User: What is the target here, and where does the nanobody sit on it?

Target: MKIIDSFDKLNEKIDAHAFTLIYVSSENCSVCKADHPIVQKMTEDYQIPAYEIVADQVPEAVGQLNLFTSPVVLLYYNQKEVHRQARIIDFDELQYRIEQITNL

Starting nanobody: QWQLVESGGGLVQAGGSLRLSCTASGFTTPIYPMGWYRQTAGNEREWVALITRRGYALYADSVKGRFTISRDNAKNTVYLQMNSLKPEDTAVYYCTATAWDSDIGEPVVYWGQGTPVTVSS

In silico complex, binder last:
Amino acid sequence: MKIIDSFDKLNEKIDAHAFTLIYVSSENCSVCKADHPIVQKMTEDYQIPAYEIVADQVPEAVGQLNLFTSPVVLLYYNQKEVHRQARIIDFDELQYRIEQITNL
Amino acid sequence: QWQLVESGGGLVQAGGSLRLSCTASGFTTPIYPMGWYRQTAGNEREWVALITRRGYALYADSVKGRFTISRDNAKNTVYLQMNSLKPEDTAVYYCTATAWDSDIGEPVVYWGQGTPVTVSS
Repeated sequence: MKIIDSFDKLNEKIDAHAFTLIYVSSENCSVCKADHPIVQKMTEDYQIPAYEIVADQVPEAVGQLNLFTSPVVLLYYNQKEVHRQARIIDFDELQYRIEQITNL
Repeated sequence: QWQLVESGGGLVQAGGSLRLSCTASGFTTPIYPMGWYRQTAGNEREWVALITRRGYALYADSVKGRFTISRDNAKNTVYLQMNSLKPEDTAVYYCTATAWDSDIGEPVVYWGQGTPVTVSS
């Protein structure tokens, strides 16, 4: 996943695609490191644009999107947040939601 | 008191097969994904496969089509069927589980002891 280093750039990516996944990690987060390849593989399999932010490095995103825990997964469809999970990611629910949206 | 107990590793010729198993016990919270990592000498651990509670399976590209992960929820056991083994698959294979740790109030990735797999050419 490509790392985005500002909130403005994050919004540009969300605006550029009909459907986007945002993965939010933090420094020194072992669960974030373990979940990263799984999120990446799932987004590759569904061909969804995916971007990562490291919350410690992008404080404006933390405040604007309420990213006070990690990991966080966000799904955006037509520039609106349509799904969010935090701390423990349920990949069954994530897969279901991705499939639901891709069938719109 | 939690345990992840791995078995099934060993020595096998290239083109052969092995089946790894991992049984989880002693967890007081739900276990969400279970999976497998592997580590070769001098390298970091590499993700291999994951299976969700409902059986959604994901694979690293290096093993896709050759390895199959499965889960028996009644036994709290995951399996990794490894077919068409190559010398590059030689590694120590670690079972993993992600669960809530109530003592520290955070999610944690738990690791088994590792089971060595050697694939000879």

Reply: The target is thioredoxin from Mammaliicoccus. The largely helical site combines nonpolar residues, including Val31, Ile38, Met42, Ile88 and Phe91, with charged ones such as Asp35, Lys41, Arg87 and Asp92. All structures and binding changes here are computed, not measured in a lab. Numbering is sequential along each chain, not by an antibody scheme.

User: Are Tyr59His and Trp100Tyr together likely to strengthen the nanobody's binding?

Reply: No, they are probably neutral. In CDR2, either residue at 59 only grazes target Lys41. In CDR3, Tyr100 keeps tryptophan's contact with target Ile88 but not Arg87, and binder Leu58 leaves target Met42. These changes seem tolerated, but the start remains the best design so far.

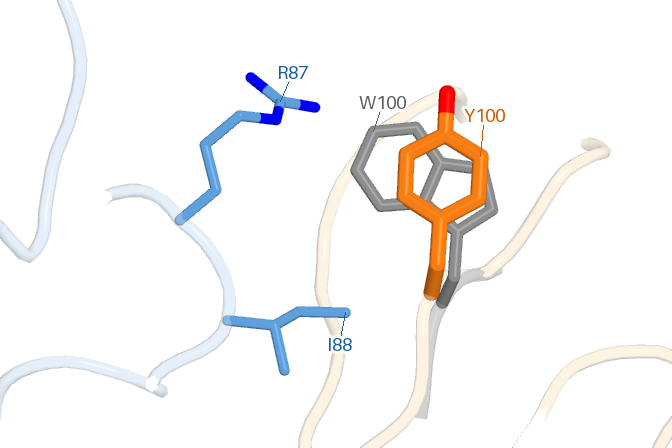
Trp100Tyr beside target Arg87 and Ile88, with the old side chain gray, the new one orange and target residues blue. In every panel, a dashed line is a polar contact in that particular model; some don't hold up in repeat predictions, and the text doesn't count them.

User: Is Thr98Arg predicted to hurt binding?

Reply: No, it is predicted to help. Threonine at this CDR3 position only brushes target Val31, whereas arginine forms a salt bridge with target Asp35 and a hydrogen bond to the Ala34 backbone. Its reach and positive charge probably explain the gain. Arg98 is carried forward.

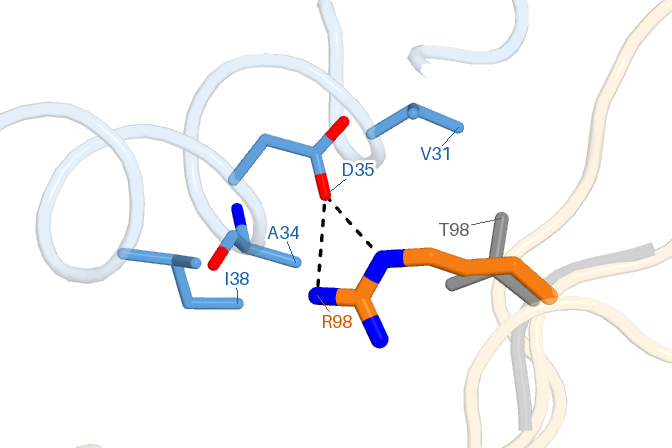
Thr98Arg with target Val31, Ala34, Asp35 and Ile38.

User: After Leu58Gly and Tyr59Arg, does modelled binding go down?

Reply: Yes, it drops sharply in the prediction. Glycine has no side chain to replace leucine's packing against target Met42, and Arg59 finds no stable partner. Framework Tyr37 and Trp47 also lose target Ala34 and Ile38, respectively. Lost packing may be the cause, though either mutation could be responsible.

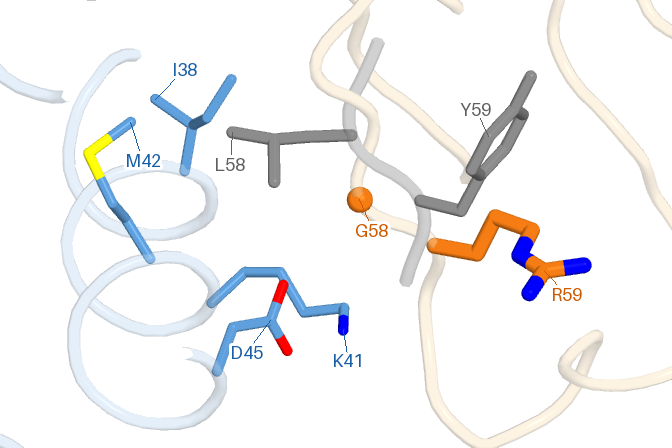
Leu58Gly and Tyr59Arg with target Ile38, Lys41, Met42 and Asp45.

User: True or false: Leu50Gln with Tyr56Ile would be expected to cost some binding.

Reply: True, the predicted loss is large. In CDR2, Gln50 still meets target Ile38, but sets a polar amide against a nonpolar side chain. Ile56 keeps target Gln95 and trades Met42 for Asp92. Either change may spoil the hydrophobic fit.

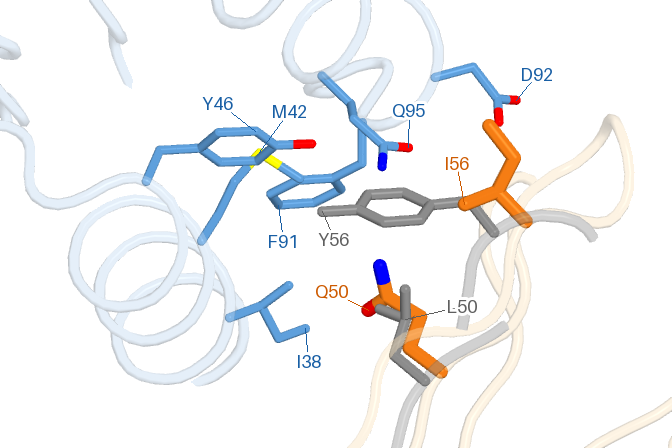
Leu50Gln and Tyr56Ile with target Ile38, Met42, Asp92 and Gln95.

User: What is the expected affinity change for the variant with Leu58Thr and Trp100Met?

Reply: An increase is expected. Thr58 lies against target Ile38 and Lys41 instead of Met42, while Met100 keeps target Ile88 and lets go of Arg87. Binder Tyr56 gains hydrogen bonds to target Asp45 and the Met42 backbone, which may contribute. Neither mutation can take sole credit, and both join Arg98 in the best design so far.

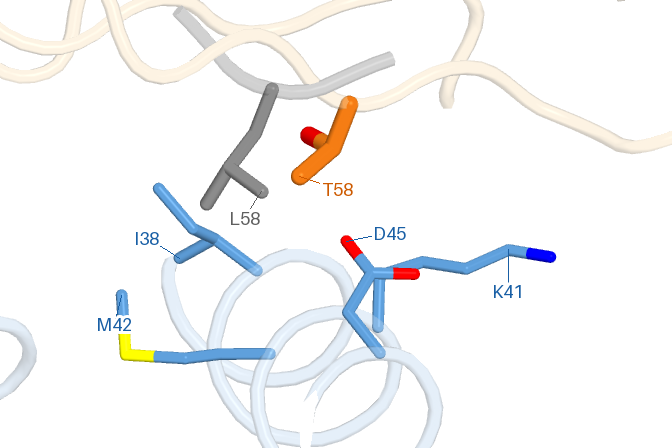
Leu58Thr with target Ile38, Lys41, Met42 and Asp45.

User: Are Tyr56Val and Arg98His likely to strengthen binding?

Reply: No, they probably weaken it greatly. Valine loses tyrosine's hydrogen bonds and packing, merely skimming target Asp92 and Gln95. Histidine, shorter than arginine and mostly uncharged, makes a hydrogen bond to target Asp35 in place of the salt bridge. Both losses could matter.

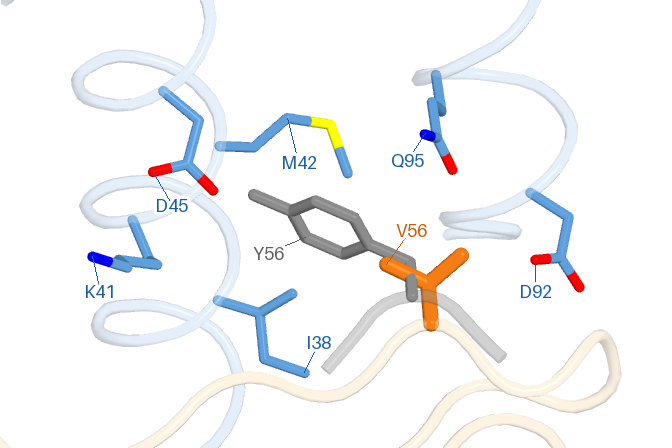
Tyr56Val with target Ile38, Met42, Asp45, Asp92 and Gln95.

User: Does Met100Asp hurt predicted binding?

Reply: Yes, the predicted harm is severe. Aspartate still touches target Ile88, and holding a charge against that hydrocarbon side chain is probably costly. The salt bridge from binder Glu106 to target Arg87 also disappears.

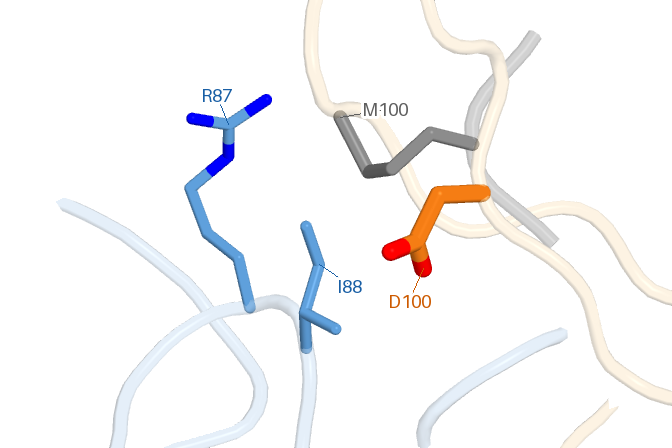
Met100Asp with target Arg87 and Ile88.

User: After Arg98Phe, is binding expected to fall?

Reply: Yes, a steep fall is expected. Phenylalanine rests against target Ala34 and Asp35 but supplies neither the backbone hydrogen bond nor the salt bridge. This suggests that filling the space cannot replace arginine's polar chemistry.

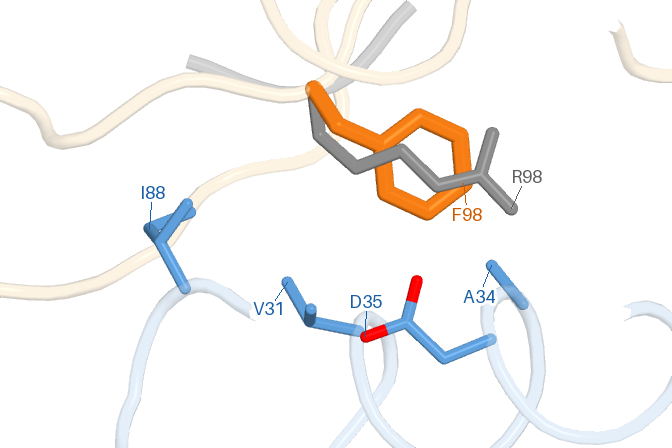
Arg98Phe with target Val31, Ala34, Asp35 and Ile88.

User: True or false: Thr52Tyr would cost some modelled binding.

Reply: True, modelled binding is far weaker. This CDR2 threonine hydrogen-bonds to target Asp92. Tyrosine gives up that bond while touching target Ile38, Met42, Phe91 and Asp92. Binder Pro33, Tyr37 and Trp47 lose contacts too, so the bulky ring may unsettle the wider fit.

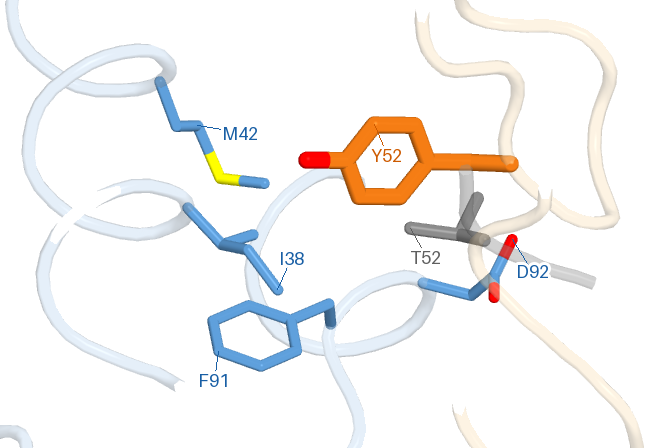
Thr52Tyr with target Ile38, Met42, Phe91 and Asp92.

User: What affinity change is expected from Tyr56Thr with Arg98Thr?

Reply: A large predicted decrease. Thr56 hydrogen-bonds to target Gln95 but no longer reaches Ile38, Met42 or Asp45. Thr98 touches target Val31 instead of Ala34 and Asp35. Both replacements seem too short for the former partners.

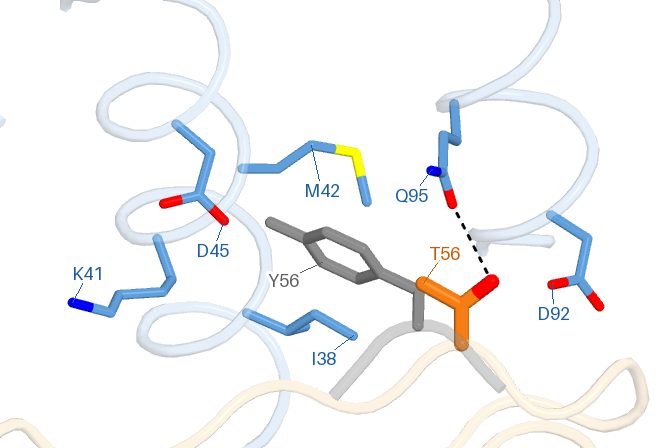
Tyr56Thr with target Ile38, Met42, Asp45 and Gln95.

User: Is Arg53Asn with Met100Trp likely to strengthen binding?

Reply: No, it probably weakens it considerably. In CDR2, position 53 loses its backbone hydrogen bond to target Asp92. Trp100 touches target Arg87 as well as Ile88, but binder Glu106 loses its salt bridge to that arginine. The two mutations' shares cannot be separated.

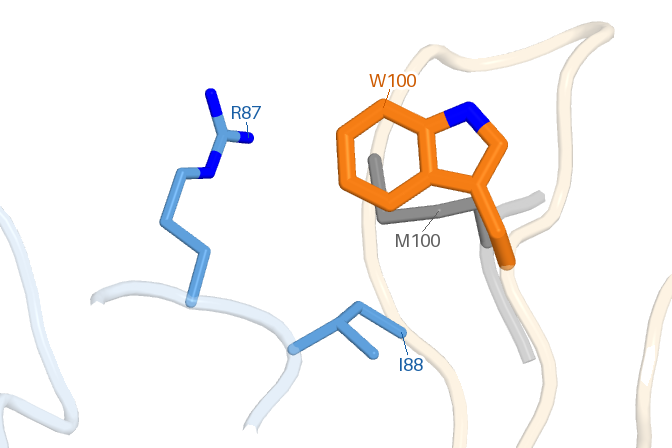
Met100Trp with target Arg87 and Ile88.

User: Do Leu50Tyr and Tyr56His hurt computed binding?

Reply: Yes, computed binding suffers badly. Tyr50 keeps target Ile38 and adds Phe91, while His56 holds only Gln95, losing Ile38, Met42 and Asp45. Crowding at binder position 50 or reduced reach at 56 could explain it.

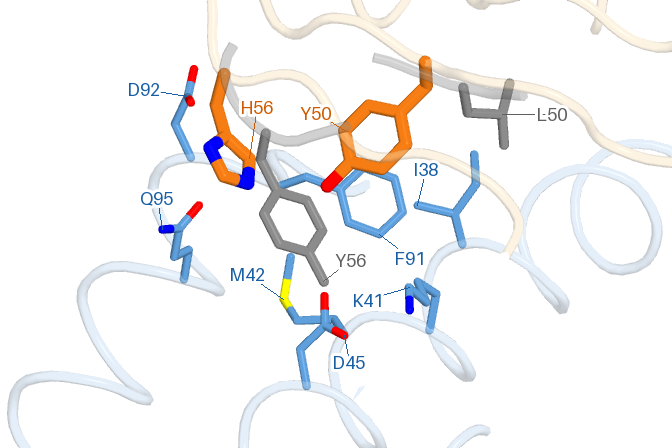
Leu50Tyr and Tyr56His with target Ile38, Met42, Asp45, Phe91 and Gln95.

User: After Pro107Tyr, does predicted binding go down?

Reply: Yes, it is predicted to fall a long way. Tyrosine keeps target Val31 and Ile88 but loses Arg87. Binder Glu106's salt bridge and Tyr37's hydrogen bond also go. Proline's rigid ring may help hold CDR3 in a suitable shape.

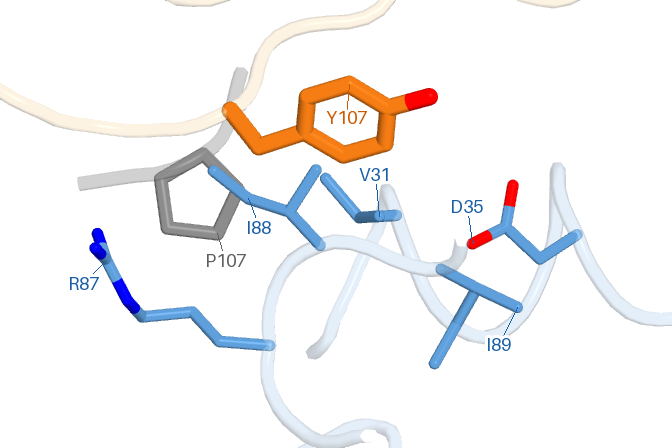
Pro107Tyr with target Val31, Arg87 and Ile88.

User: True or false: Arg98Thr with Met100Trp would be expected to cost binding.

Reply: True, a heavy loss is expected. Both restore starting residues. Thr98 exchanges target Ala34 and Asp35 for Val31, and Trp100 meets target Arg87 instead of Ile88. The missing salt bridge is a plausible contributor, as in the other replacements of Arg98.

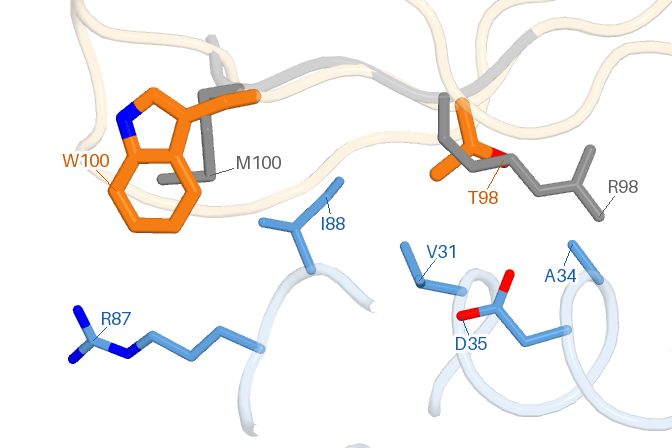
Arg98Thr and Met100Trp with target Val31, Ala34, Asp35, Arg87 and Ile88.

User: What is the expected affinity change for Tyr56Thr with Met100Trp?

Reply: A decrease is expected. Thr56 swaps tyrosine's contacts for a hydrogen bond to target Asp92, and Trp100 again takes target Arg87 over Ile88. Binder Thr58 also leaves target Ile38 and Lys41. New packing elsewhere apparently does not compensate.

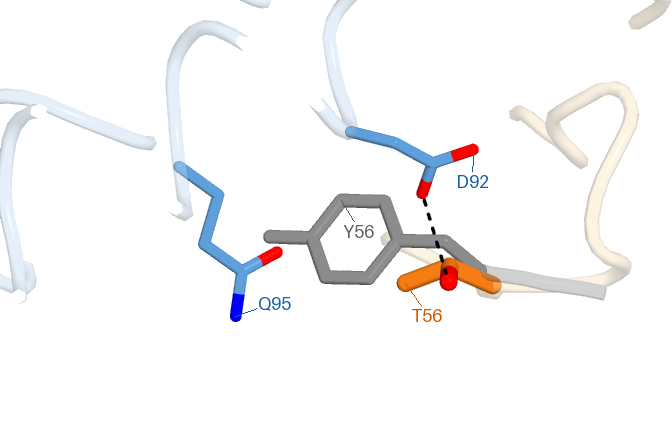
Tyr56Thr with target Asp92 and Gln95, the old binder overlaid on the new pose.

User: Are Thr58Leu and Ile104Ser likely to strengthen binding?

Reply: Yes, likely. Leu58 returns to target Met42, leaving Ile38 and Lys41. Binder Tyr37, Trp47 and Leu50 gain packing against target Ala34, Ile38 and Phe91, respectively, although binder Tyr56 loses its hydrogen bonds. CDR3 position 104 has no lasting target contact before or after, so contacts do not explain any part it plays. Both mutations are kept.

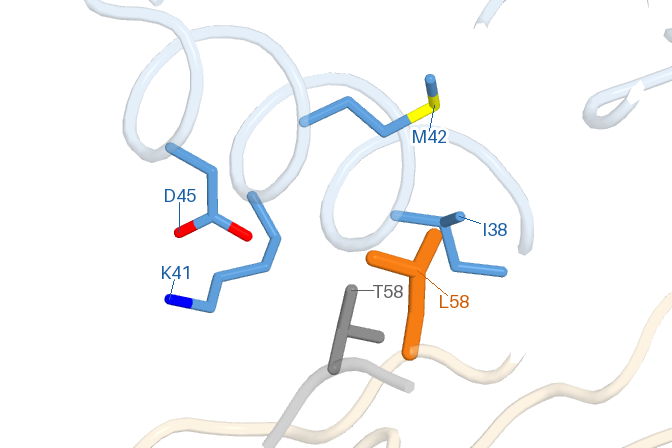
Thr58Leu with target Ile38, Lys41, Met42 and Asp45.

User: Which design is best overall?

Reply: That last variant, which is predicted to bind far better than the start. It carries Thr98Arg, Trp100Met and Ile104Ser, with the original leucine back at 58.

Final nanobody: QWQLVESGGGLVQAGGSLRLSCTASGFTTPIYPMGWYRQTAGNEREWVALITRRGYALYADSVKGRFTISRDNAKNTVYLQMNSLKPEDTAVYYCTARAMDSDSGEPVVYWGQGTPVTVSS

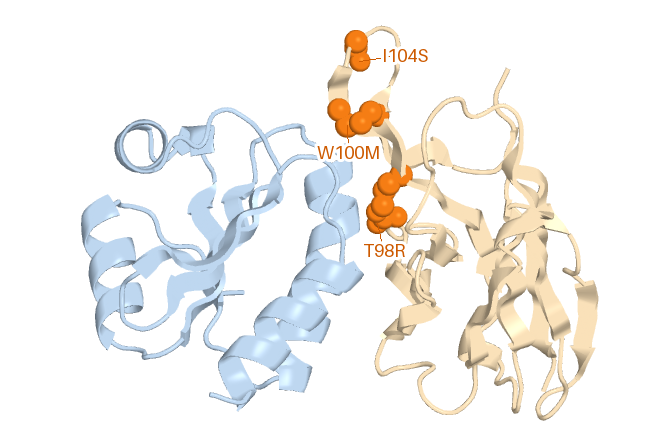
The final complex, with the target pale blue, the binder pale orange and side chains that differ from the start as orange spheres.

User: What does this target want from a binder?

Reply: The predictions most clearly favor a long, positive side chain at binder position 98, where arginine pairs with target Asp35. They also favor a small hydrogen-bonding Thr52 at target Asp92, a sizeable uncharged residue such as Met100 against target Ile88, and a rigid Pro107 beside target Val31, Arg87 and Ile88.

Over target Ile38, Met42 and Phe91, they favor nonpolar and aromatic packing from binder Leu50, Tyr56 and Leu58, with threonine also workable at 58, though that evidence comes from paired mutations. Framework Tyr37 and Trp47 add packing, and binder Glu44 and Asp61 form salt bridges with target Lys33 and Lys41, but no variant tests them.

The predictions argue against replacing Arg98, or placing aspartate at 100 or tyrosine at 52 or 107. Less directly, they disfavor smaller residues at 56, glycine at 58, and glutamine or tyrosine at 50. Touching more of the target appears to help only when the side chain's size and chemistry suit the spot.